# Side-chain edits in a minibinder against a peptidase A2 domain

The target was a peptidase A2 domain-containing protein from the Microgenomates group.

Target sequence: MAFKFTFREEPSSMFGSVHRPYAPVLFWSEKRKRWLRVFMLVDTGADYTILPKRYANRLGINLSEDTARRSTSGVGGSTAIYILRNTIRAKINTWERKVPLGILDSNSIPPLLGRQGFLETFKVTFHKHVTIFEDK

Starting binder: DEVRIEQPFGSDDVTQTTVIDDDGINTQLKDASGEPVFVVFADDSAPEEARFFTRAERRRLRRIRRSLLRSPELSRRAKRLVRRLFRLMLGQ

All structures and binding effects described here were computed with a prediction model, so they are presumably reasonable estimates, but none was measured.

## The third strand and its neighbouring loop

The first step combined Asn26Trp and Phe53Tyr, and the pair outperformed the starting binder in silico. Asn26, in the binder's third strand, had hydrogen-bonded to target Arg34. Tryptophan gave up those bonds, still lay against Arg34 and bonded to the backbone of target Trp35, a pairing suited to its broad ring and NH donor. Loop position 53 moved from target Arg37 to Phe39. Binder Asp21 gained a salt bridge to Arg34 and binder Pro36 reached target Leu26, while binder Thr17 and Gln28 lost their contacts. Neither edit could be credited alone, and both were carried forward.

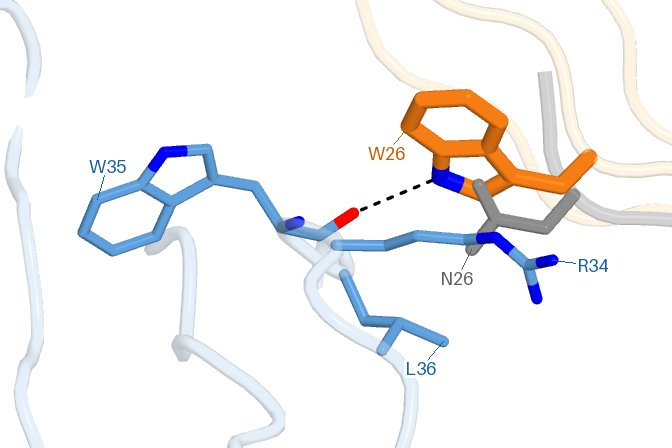
Asn26Trp beside target Arg34, Trp35 and Leu36, with the old side chain in gray, the new one in orange and target residues in blue. Here and below, any dashes link polar atoms that lie close in one sampled model; a bond that most other predictions lack is treated as absent in the text.

Pro36Gly was predicted to bind far worse than the best design so far. This loop proline had rested against target Leu26, and with glycine the binder could not be placed reliably. The edit probably removed both a small nonpolar contact and a restraint on the loop.

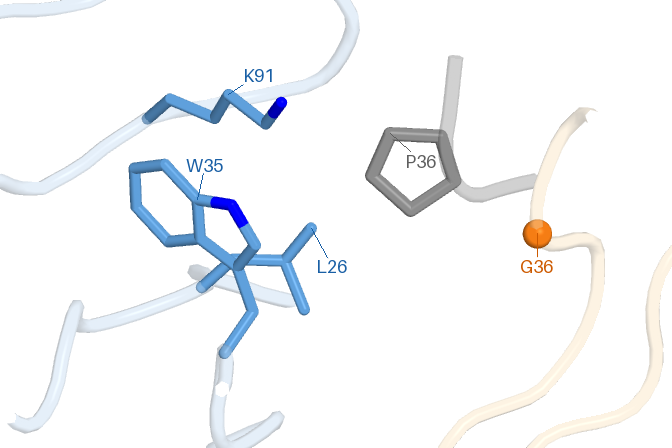
Pro36Gly with target Leu26, Trp35 and Lys91.

## The fourth strand and first helix

For Phe38Leu with Glu49Lys, the predicted effect was negative. Position 38, in the binder's fourth strand, only grazed target Arg37 with either side chain. Glu49, in the first helix, had formed a hydrogen bond to target Tyr55 and a salt bridge to Arg58, whereas lysine made no lasting contact. Binder Asp21 also lost its bridge to Arg34. Placing a positive charge near Arg58 was the likelier cause, although it was not isolated.

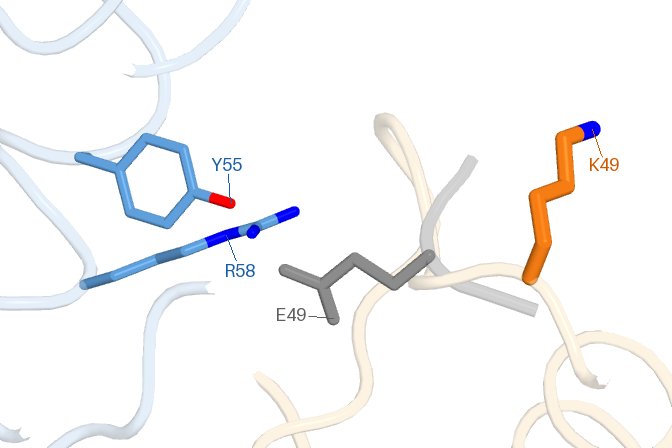
Glu49Lys with target Tyr55 and Arg58.

The modelled interaction became much weaker with Phe41Ala and Glu57Val. Binder Phe41, in the fourth strand, had covered target Leu36 and Arg58, and Glu57, in the second helix, had paired with target Arg37. The binder adopted a different pose, with Ala41 against target Phe39 and Val57 only brushing target Glu9. Losing a hydrophobic contact and a charge pair together may have released the original arrangement.

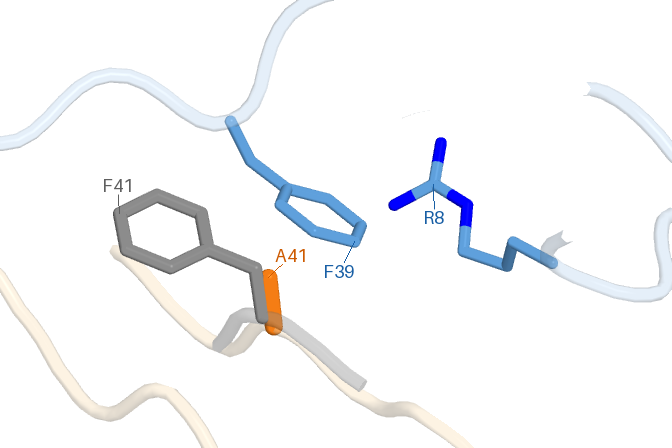
Phe41Ala with target Arg8 and Phe39, the old binder laid onto the new pose.

Phe38Glu with Glu48Trp underperformed by a wide margin in silico. Binder Glu38 found no steady partner. In the first helix, Trp48 exchanged a salt bridge to target Arg54 for contacts with Tyr22, Pro110, Pro111 and the backbone of Phe39. The pose shifted and other contacts formed, but binder Val19 and Asp21 left Arg34, and binder Trp26 lost its hydrogen bond. The new contacts evidently did not compensate for the combined changes.

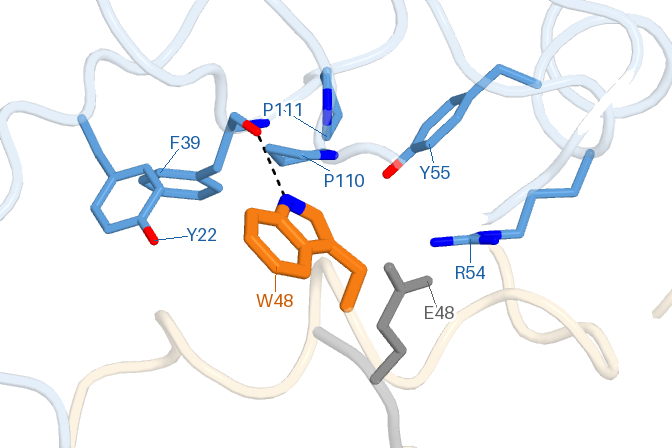
Glu48Trp with target Tyr22, Phe39, Arg54, Tyr55, Pro110 and Pro111.

Glu48Tyr with Phe52Val was predicted to be strongly deleterious, and no dependable pose emerged. Tyrosine removed the charge that had paired with target Arg54. Binder Phe52, in the same helix, had lain against target Tyr22 and Phe39, with a backbone hydrogen bond to Arg8. Valine was probably too short to span that aromatic patch, but either edit could have been responsible.

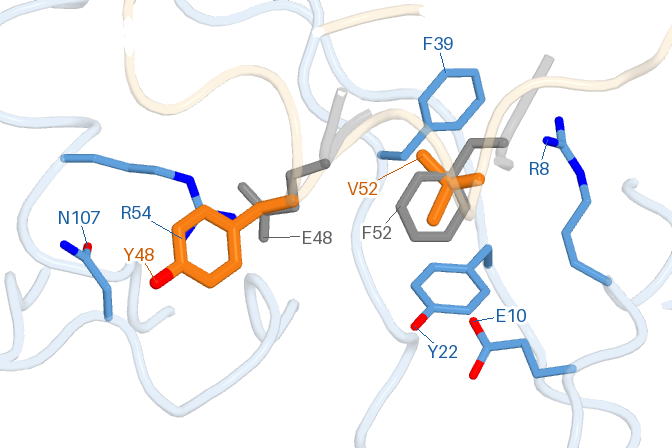
Phe52Val and Glu48Tyr with target Arg8, Glu10, Tyr22, Phe39, Arg54 and Asn107.

## The helices and flanking contacts

Arg55Ala was predicted to be neutral and was not kept. This position in the binder's second helix had no persistent target contact before or after the edit.

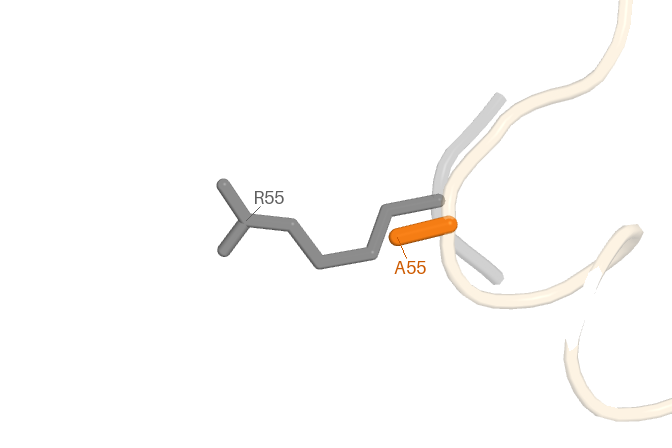
Arg55Ala, with no target residue close enough to be drawn.

Phe38Ala with Glu49Ile had a strongly negative predicted effect, leaving the binder's placement uncertain. Isoleucine could supply neither the hydrogen bond to target Tyr55 nor the charge for Arg58. Binder Phe38 had scarcely met the target, though shrinking it might have disturbed the binder's own fold.

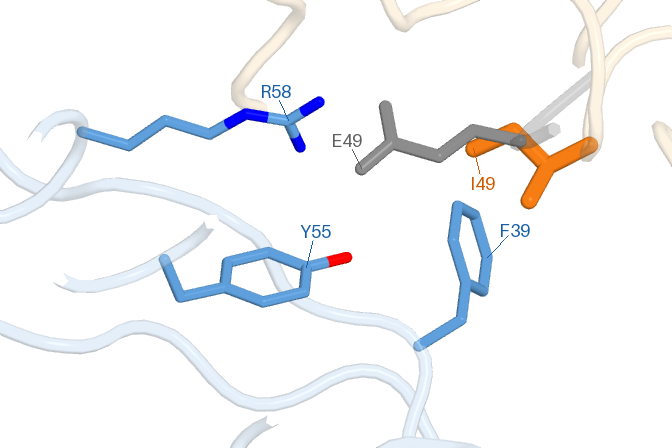
Glu49Ile with target Phe39, Tyr55 and Arg58, the variant laid onto the earlier pose.

Asp21Tyr with Phe52Val greatly underperformed in silico and yielded no reliable complex. The first edit removed the loop carboxylate paired with target Arg34, and the second removed the ring that met target Tyr22 and Phe39. Its recurrence made Phe52Val suspect, but it was again accompanied by the loss of an acidic side chain.

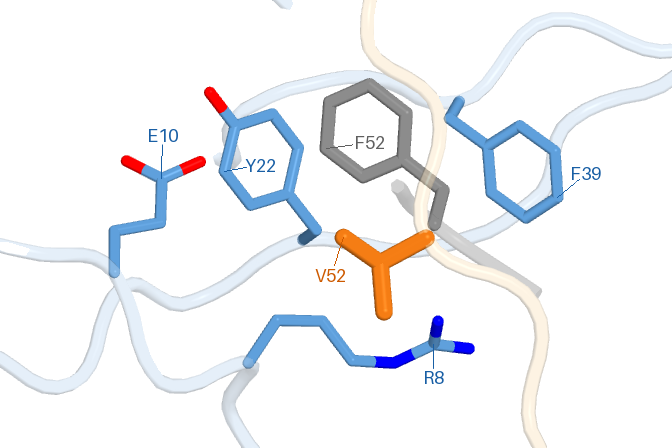
Phe52Val with target Arg8, Glu10, Tyr22 and Phe39, the variant laid onto the earlier pose.

With Val39Phe and Glu49Asn, the binder was predicted to bind much worse, and its position was unresolved. Binder Val39, in the fourth strand, had nestled against target Leu26, Trp35 and Arg37, where a phenyl ring may have been too bulky. Asparagine at 49 could still form hydrogen bonds but lacked the charge for target Arg58.

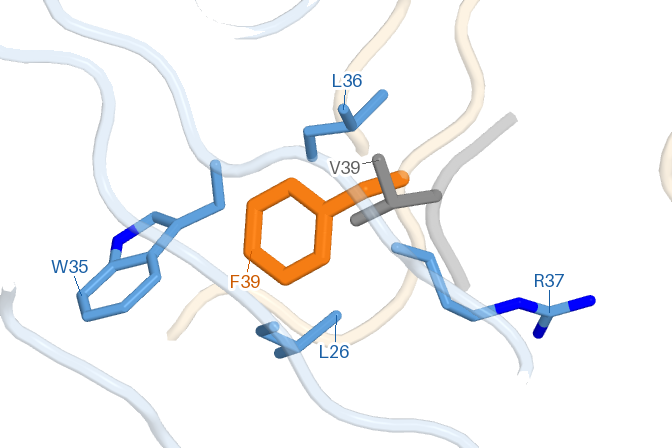
Val39Phe with target Leu26, Trp35, Leu36 and Arg37.

Phe41Leu with Pro47Ala was predicted to be beneficial. Binder Leu41 retained the contact with target Leu36 and relinquished the one with Arg58, suggesting that a medium hydrophobic side chain sufficed. Position 47 had no steady target contact in either form, although alanine may have suited the first helix better. Nearer target Arg34, binder Asp23 gained a salt bridge and Val19 lost contact. The two edits were not separated, and both entered the best design so far.

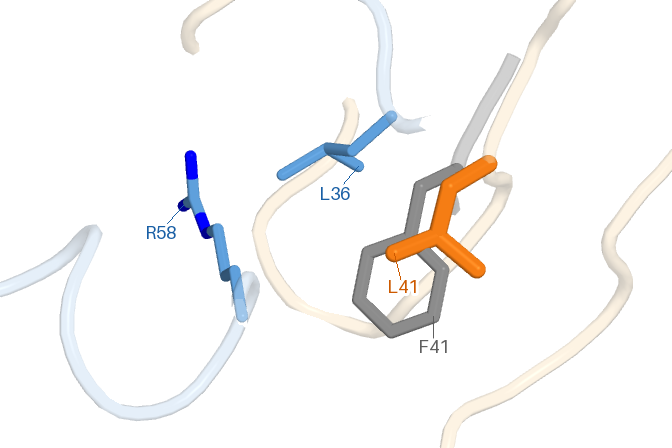
Phe41Leu with target Leu36 and Arg58.

The modelled interaction weakened sharply with Asp21Asn and Phe52Thr. Neutral Asn21 only skimmed target Arg34, and binder Asp23 lost its bridge to that arginine too. Thr52 still reached target Phe39 but no longer Tyr22 or Arg8, consistent with its smaller size. Binder Glu35 also parted from target Thr94, and binder Pro36 from target Trp35.

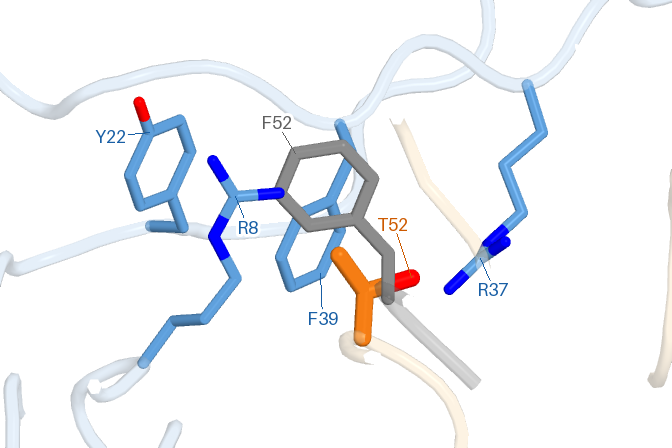
Phe52Thr with target Arg8, Tyr22, Arg37 and Phe39.

## The second helix and third strand

Glu57Asp alone outperformed the best design so far in silico and was carried forward. The salt bridge to target Arg37 survived, and binder Val39 gained a backbone hydrogen bond to the same residue. The shorter acid may have held Arg37 in a position that let the fourth strand sit more closely.

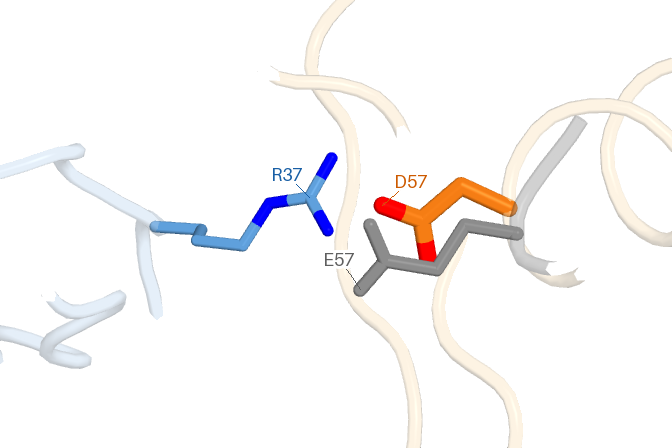
Glu57Asp with target Arg37.

Lys30Glu left the predicted binding essentially unchanged and was not retained. Neither side chain at this position in the binder's third strand engaged the target steadily, which probably explained why reversing the charge mattered so little.

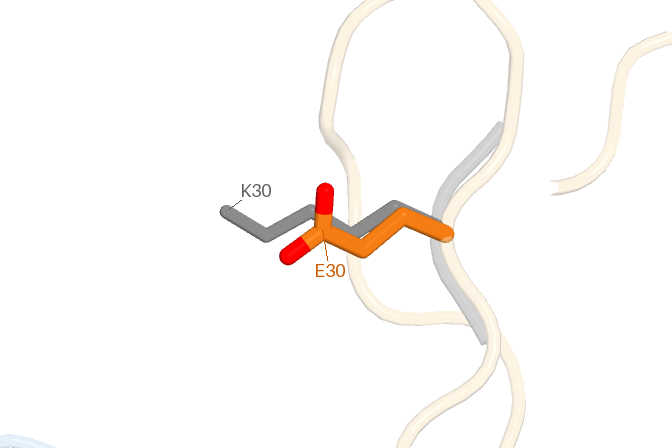
Lys30Glu, with no target residue close enough to be drawn.

## The central contacts

The predicted effect of Trp26Thr with Glu49Asp was strongly negative. Binder Thr26 still touched target Arg34 but lost the hydrogen bond to the Trp35 backbone. Asp49 kept the bonds to target Tyr55 and Arg58, yet missed Phe39, which Glu49 had by then reached. The Asp23 bridge to Arg34 and the Val39 backbone bond to Arg37 disappeared, despite new contacts from binder Asp23 and Phe38. Preserving the charge at 49 was thus not enough in this pair, and reduced reach at either position may have mattered.

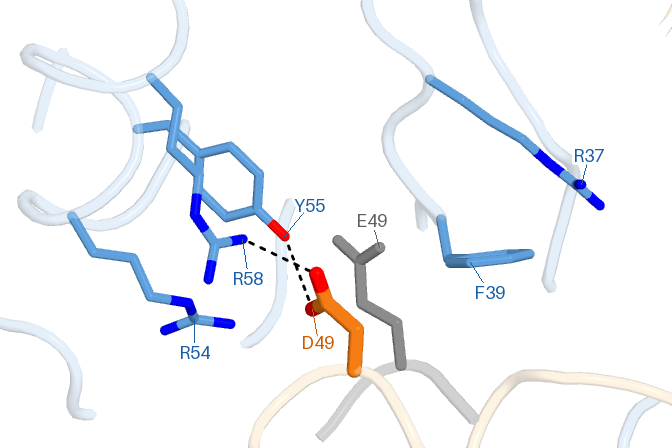
Glu49Asp with target Arg37, Phe39, Arg54, Tyr55 and Arg58.

Pro36Asp with Phe52Ala was predicted to be highly deleterious, with no trustworthy pose. Binder Pro36 had contacted target Leu26 and Trp35, a poor setting for a carboxylate. Alanine at 52 probably could not replace the ring that had met target Arg8, Tyr22 and Phe39.

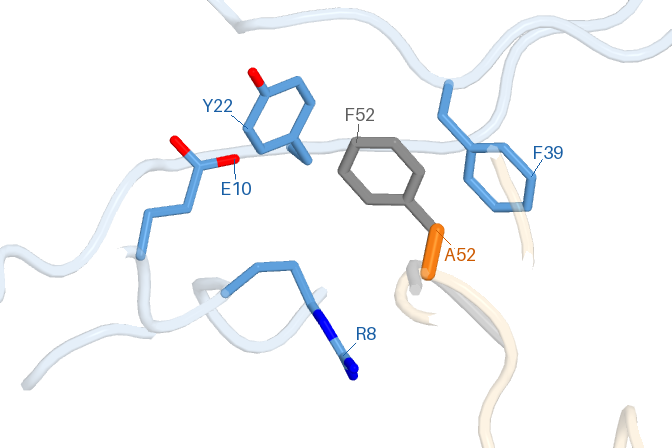
Phe52Ala with target Arg8, Glu10, Tyr22 and Phe39, the variant laid onto the earlier pose.

## The assembled interface

The best design overall carried Asn26Trp, Phe41Leu, Pro47Ala, Phe53Tyr and Glu57Asp. It was predicted to bind far better than the starting binder, with a confidently modelled interface.

Final binder: DEVRIEQPFGSDDVTQTTVIDDDGIWTQLKDASGEPVFVVLADDSAAEEARFYTRADRRRLRRIRRSLLRSPELSRRAKRLVRRLFRLMLGQ

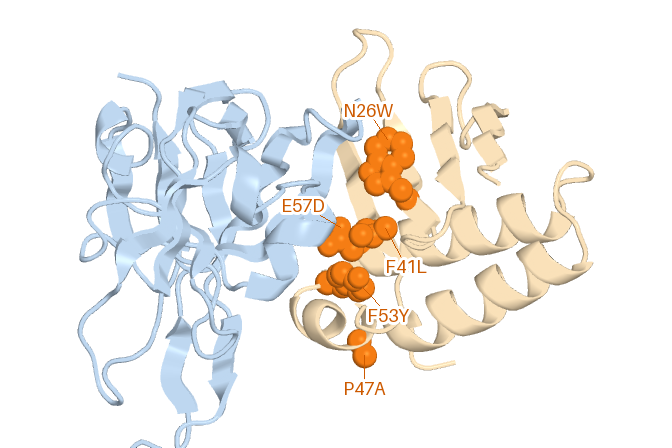
The final complex, with the target in pale blue, the binder in pale orange and side chains that differ from the start as orange spheres.

The predictions favored acidic binder residues facing the target's arginines: Asp21 and Asp23 at Arg34, Asp57 at Arg37, Glu48 at Arg54, and Glu49 and Asp43 at Arg58. The preferred length varied, with aspartate at 57 and, less certainly, glutamate at 49.

Among these charges, the favored design placed fitted hydrophobic groups. Binder Trp26 lay along target Arg34, and Pro36 and Val39 met target Leu26 and Trp35. Binder Leu41 covered target Leu36, while Phe52 and Tyr53 met target Phe39, with Phe52 also reaching Tyr22.

The predictions argued against replacing Pro36, removing the acids at 21, 48, 49 or 57, shrinking 26 or 52, enlarging 39, or cutting 41 to alanine. Of these warnings, only Pro36Gly was tested alone, and the rest came from paired edits. The edits at 30 and 55, away from the target, offered no predicted gain.